User: The target is calmodulin, the calcium-sensing protein, from Chaetoceros, and the starting design is a 65-residue minibinder.

Target sequence: MSELTKEEIDDLRASFEMFDNDNSGTIDADELMEVMRRFGQKLSRHEAEELIRSVDIDQNNEIDFTEFLTLMKSRISRDPNYELRLAFDMIDTDGSGTVSIAELRALMRKCNQYLTEQELDAIMKECDIDGNGELDFEEFQSLMKF

Starting binder: SRRRLIFRLRRAISQMVKDRIIRMIRDHDDDDDDDDDEDDREEMRDLLSLLFRLMSRLRRMIQNQ

What is the site like?

Expert: It spans both lobes of calmodulin, with hydrophobic surfaces rich in methionine and phenylalanine and bordered by charged residues. The binder lays two helices against it. All structures and binding effects here are computed predictions, not measurements.

User: Each candidate makes replacements in the binder, starting from the best design so far. In helix 2, R45 rests against target L71. What does R45Q do?

Expert: Predicted binding is about the same. Glutamine keeps that contact and hydrogen-bonds to target R75, so the charge seems dispensable in this design. The replacement is not kept.

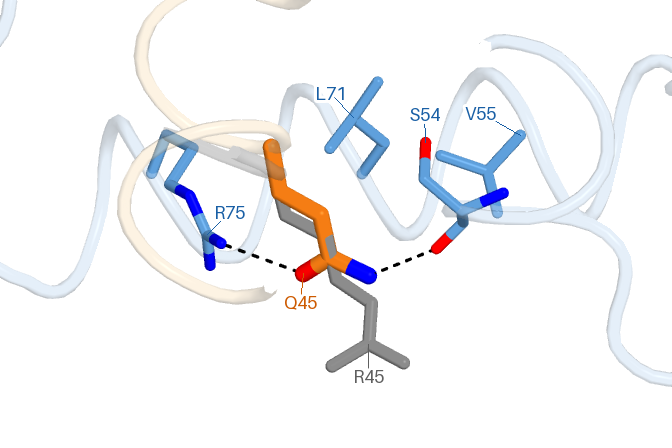
R45Q near target S54, V55, L71 and R75, with the old side chain gray, the new one orange and target residues blue. Here and below, any dashes link polar atoms that lie close in one sampled model; the text counts only contacts that most of the models share.

User: In helix 1, Q15 lies against target Q41 and C111. How about Q15T?

Expert: It is level by the score and is set aside. The shorter threonine touches only C111, suggesting that the contact with Q41 adds little.

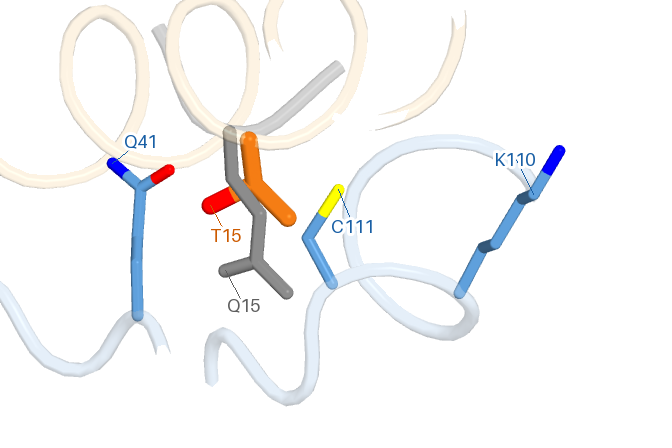
Q15T beside target Q41, K110 and C111.

User: R60, late in helix 2, only grazes target D11 and S15. And R60K?

Expert: The score hardly moves, so arginine stays. Lysine forms a salt bridge with target D11, but water may compete with such a peripheral pairing.

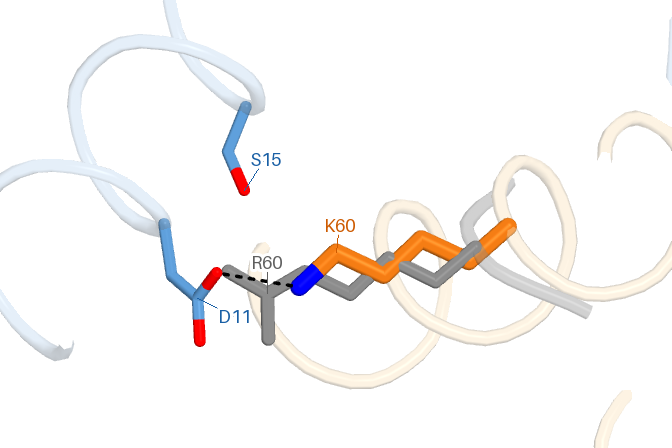
R60K with target D11 and S15.

User: R11 in helix 1 leans on target F39 and hydrogen-bonds to Q113. What about R11I?

Expert: It is predicted to bind about as well and is not adopted. Isoleucine merely brushes target F39, Q41 and Q113, so arginine's contacts appear expendable.

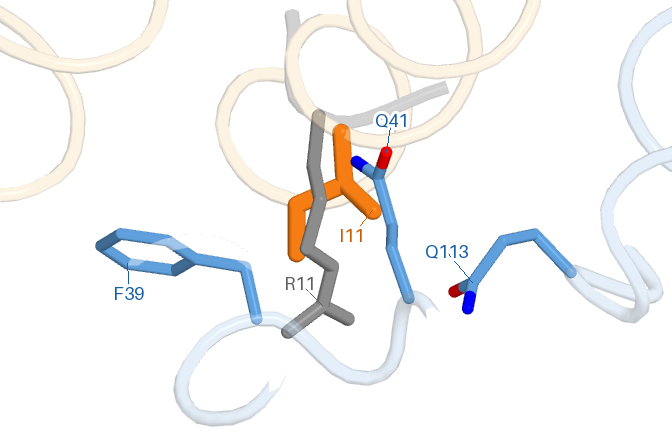
R11I near target F39, Q41 and Q113.

User: Now take R11Q, R26L and F52Y together. R11 has those same contacts, R26 in helix 1 skims target E47, and F52 in helix 2 nestles among target F19, F68, L71 and M72.

Expert: This candidate is predicted to bind worse and is dropped. No reliable bound arrangement emerges. Putting tyrosine's hydroxyl into an oily pocket is a plausible cause, though the three replacements cannot be separated.

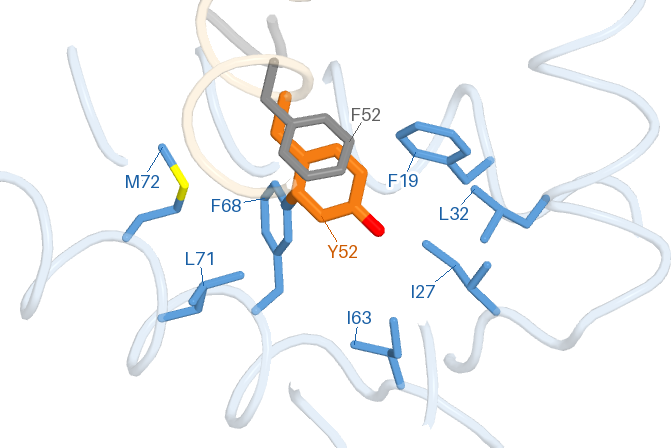
F52Y among target F19, I27, L32, I63, F68, L71 and M72.

User: D29, in helix 1, sits near the likewise negative target E50. What does D29I do?

Expert: It is predicted to bind better and becomes the best design so far. Isoleucine lies against target E47 and E50, probably relieving repulsion while covering their side-chain carbons. Contacts shift elsewhere too: binder L9 gains target M108 and I123, while binder F7 leaves target F39.

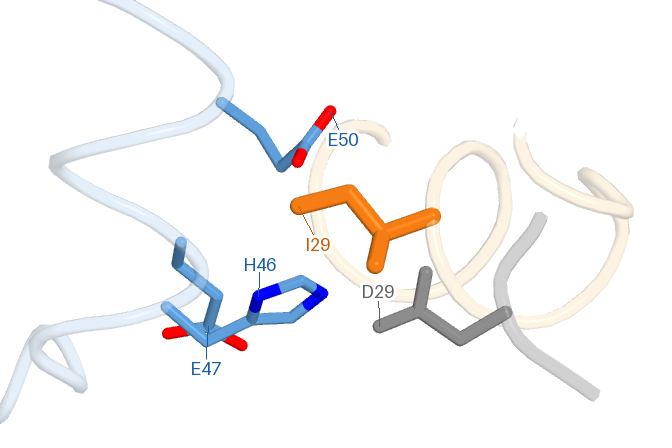
D29I near target H46, E47 and E50, with the old binder overlaid on the new pose.

User: What about M55A with R57E, both in helix 2? M55 touches target F19, M36 and F39. R57 forms a salt bridge with target E83 and contacts L84 and F146.

Expert: The pair is inferior by the score and is discarded. The model cannot place this binder with confidence. Alanine may leave a hydrophobic gap, and glutamate may repel target E83; either or both could be responsible.

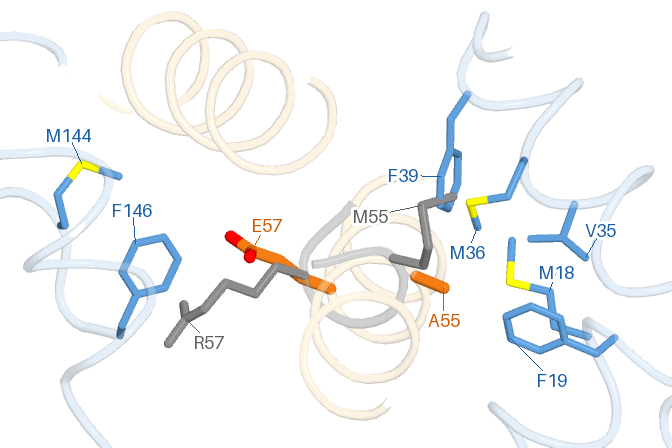
M55A and R57E with target M18, F19, V35, M36, F39, M144 and F146.

User: Consider R10K, R53I and M55L. R10, in helix 1, hydrogen-bonds to the target backbone at L143 and K145. R53, in helix 2, does so at D79 and P80, touches M72 and I76, and pairs with E83. M55 sits as before.

Expert: The candidate is predicted to bind worse, so all three are left behind. Its placement is uncertain. Isoleucine cannot supply R53's polar bonds, and lysine offers fewer hydrogen-bond donors than arginine, but no single replacement can be blamed.

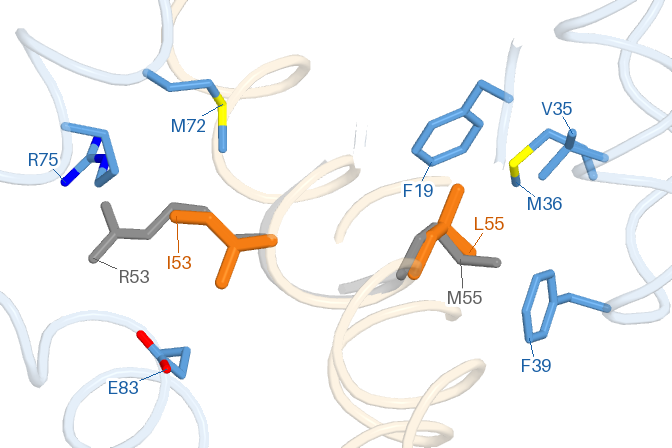
R53I and M55L with target F19, V35, M36, F39, M72, R75 and E83.

User: K18, in helix 1, now touches target Q41 and hydrogen-bonds to the backbone of F39. L50, in helix 2, rests on target Y82 and E83. What do K18S and L50E do together?

Expert: They make no clear difference to the score, and neither is kept. S18 hydrogen-bonds to target Q41. E50 of the binder still touches target Y82 but brings negative charge near E83. Both may be tolerated, or their effects may cancel.

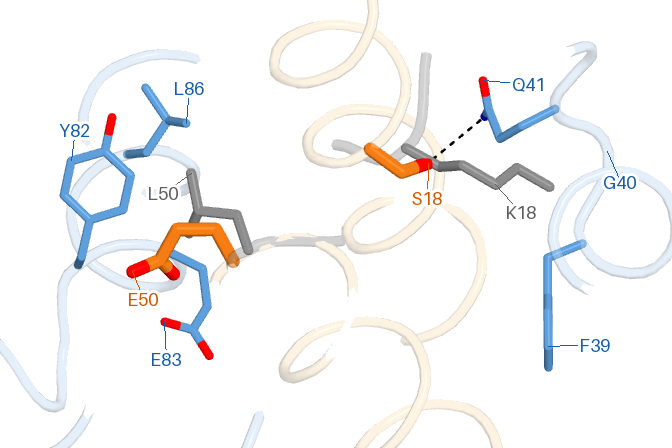
K18S and L50E with target F39, G40, Q41, Y82, E83 and L86.

User: And M16R, R20K and R45Y? In helix 1, M16 contacts target M90, I91 and L107, and R20 touches M90. R45 now lies along target S54, V55 and L71, hydrogen-bonding to the S54 backbone.

Expert: By the score this set is inferior, and it is not carried forward. The prediction yields no dependable complex. Arginine in M16's hydrophobic surroundings is a likely liability, although the other replacements may contribute.

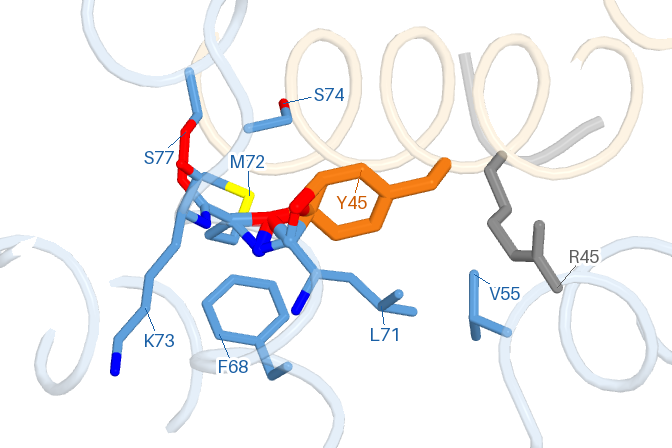
R45Y near target V55, F68, L71, M72, K73, S74 and S77.

User: What about M55V alone, where methionine meets target F19, M36 and F39?

Expert: Predicted binding holds steady, and methionine remains. Valine loses target M36 but keeps F19 and F39 and adds M18 and V35. A smaller hydrophobic side chain apparently serves this patch equally well.

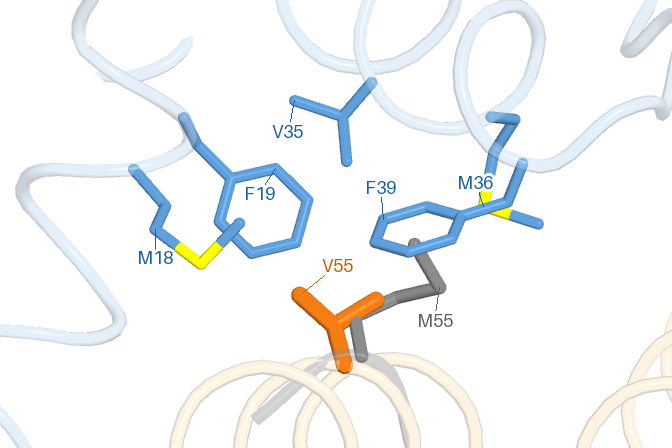
M55V among target M18, F19, V35, M36 and F39.

User: How does K18L fare, given lysine's contact with target Q41 and its bond to the F39 backbone?

Expert: It is predicted to bind far better, making it the best design so far. Leucine stays against target Q41 without the hydrogen bond. Binder Q15 now bonds to the target's F39 backbone, and binder M16 reaches target A87. Leucine may avoid the cost of partly burying a charge while supplying nonpolar bulk that serine lacks, though these small contact changes do not fully explain so large a gain.

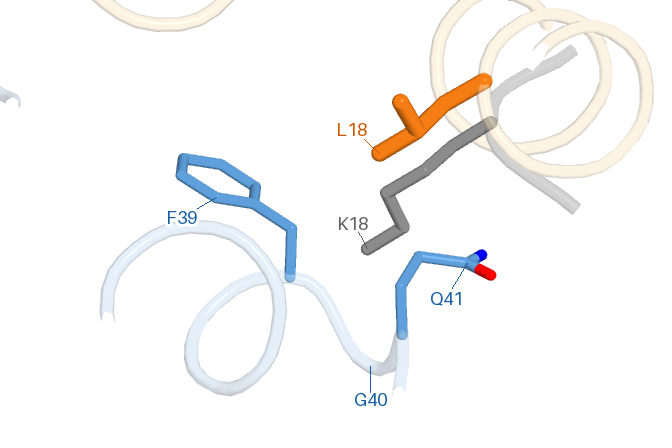
K18L beside target F39, G40 and Q41.

User: L9, in helix 1, contacts target M108, I123 and L143. What does L9F do?

Expert: The two are about even by the score, so leucine stays. The ring additionally reaches target L104 and M144, but binder I13 loses target I91 and F140, and binder M16 also loses I91. The extra bulk seems to trade its neighbors' contacts for its own.

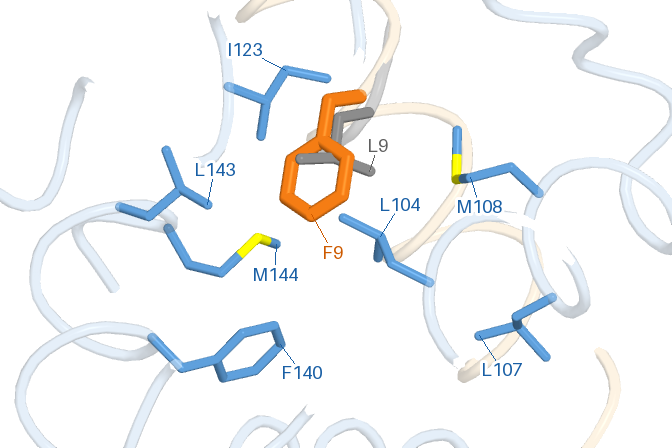
L9F among target L104, L107, M108, I123, F140, L143 and M144.

User: I22, in helix 1, rests against target Q41. And I22T?

Expert: It is predicted to bind much the same and is passed over. Threonine keeps the contact and adds a hydrogen bond to Q41, which may simply replace a bond to water.

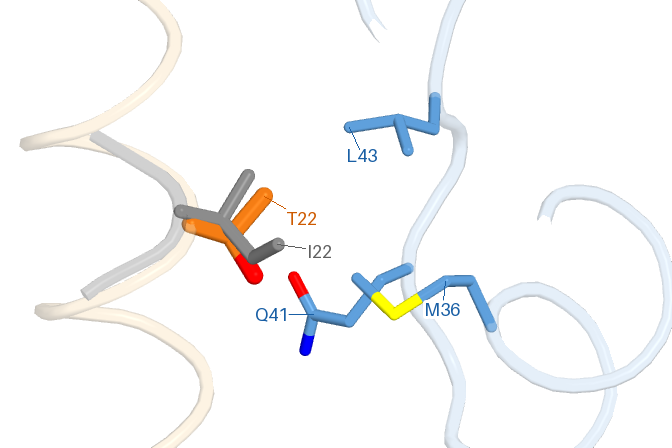
I22T near target M36, Q41 and L43.

User: Try R26Y with M61I. R26 now forms a salt bridge with target E47 and hydrogen-bonds to the K42 backbone. M61, late in helix 2, has no consistent target contact.

Expert: This pair is superior by the score and gives the new best design so far. Y26 only grazes target E47, while I61 settles against target F146, and binder I25 gains target E47. The added packing may outweigh the lost polar bonds, but neither replacement is tested alone.

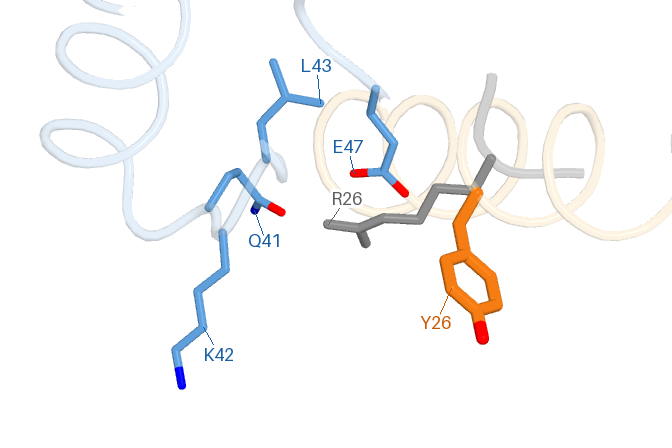
R26Y near target Q41, K42, L43 and E47.

User: What does R45Q do in this design, where arginine touches target S54, V55 and L71 and bonds to the S54 backbone?

Expert: Here it is predicted to bind worse, so arginine stays. Glutamine retains all those contacts, which leaves the decline unexplained. Since it was neutral in the starting design, its effect appears to depend on the rest of the binder.

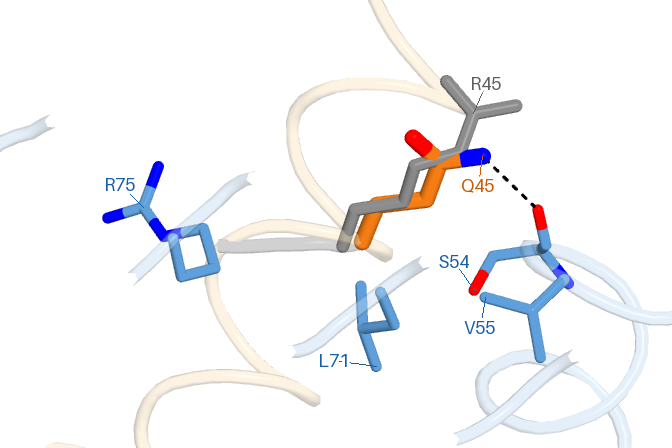
R45Q with target S54, V55, L71 and R75.

User: Consider Q15M, D40Y and M55V. Q15 bonds to the target's F39 backbone, D40 in helix 2 has no lasting target contact, and M55 touches target M18, F19, M36 and F39.

Expert: Together they are predicted to bind better, and all three enter the best design so far. M15 lies against target F39, Y40 hydrogen-bonds to target E50, and V55 contacts target F19, V35 and F39. Covering F39 and removing a negative charge near an acidic patch could both help. M55V alone was neutral in an earlier design, hinting that the other two matter more, without establishing it.

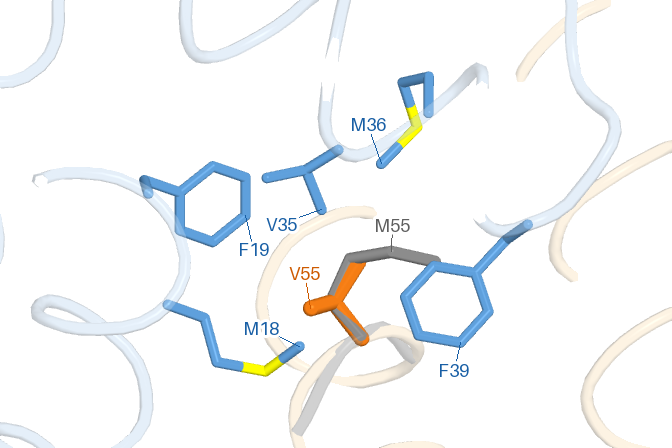
M55V with target M18, F19, V35, M36 and F39.

User: I22 now touches target M36 as well as Q41. What does I22T do here?

Expert: The score is essentially unchanged, and isoleucine is retained. Threonine gives up target M36 and hydrogen-bonds to Q41, apparently an even exchange.

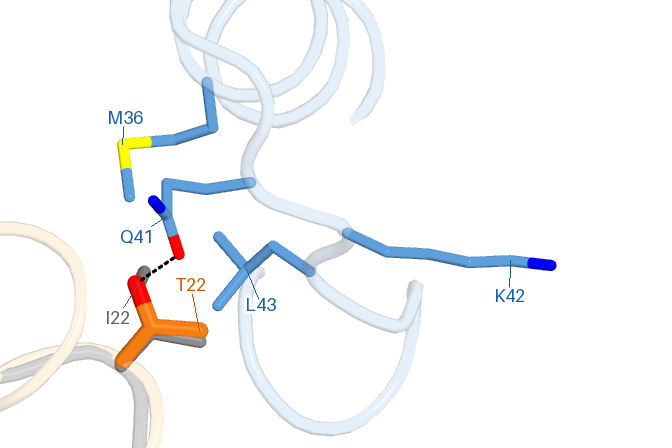
I22T beside target M36, Q41, K42 and L43.

User: Which design is best overall?

Expert: The one carrying Q15M, K18L, R26Y, D29I, D40Y, M55V and M61I. It is predicted to bind far better than the start, and its interface is modelled with confidence.

Final binder: SRRRLIFRLRRAISMMVLDRIIRMIYDHIDDDDDDDDEDYREEMRDLLSLLFRLVSRLRRIIQNQ

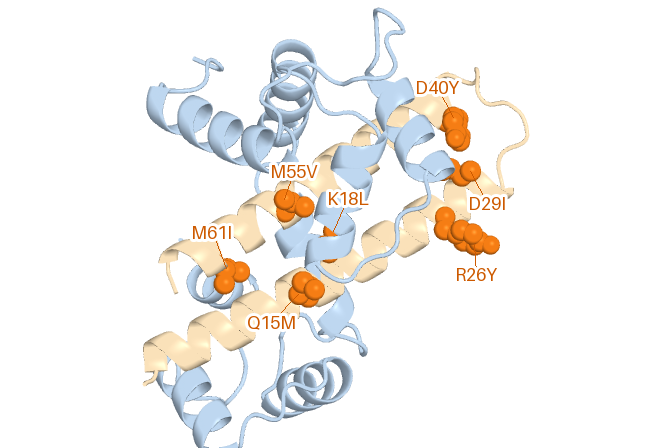
The whole final complex, with the target pale blue, the binder pale orange and side chains that differ from the start as orange spheres.

User: What does this target want from a binder?

Expert: The predictions favor hydrophobic side chains against both lobes. Binder L9, I13 and M16 cover the C-terminal lobe around target I91, L107, M108 and M144. In the N-terminal lobe, binder F52 fills the pocket by target F19, F68 and M72, while binder M15, L18 and V55 gather around target F39. The clearest individual gains come from nonpolar residues replacing charged ones: leucine at binder position 18 and isoleucine at 29.

The favored design also keeps arginine at binder positions 53 and 57, paired with target E83, at 10, bonded to the target's C-terminal backbone, and at 45, along target S54 and V55.

The predictions argue against an acid at binder position 29, beside target E50. More tentatively, because those replacements came in groups, they discourage a charge at 16, a hydroxyl at 52, alanine at 55 and losing the arginines facing target E83. Extra bulk at 9 or an added polar bond at 22 or 60 brings no predicted benefit.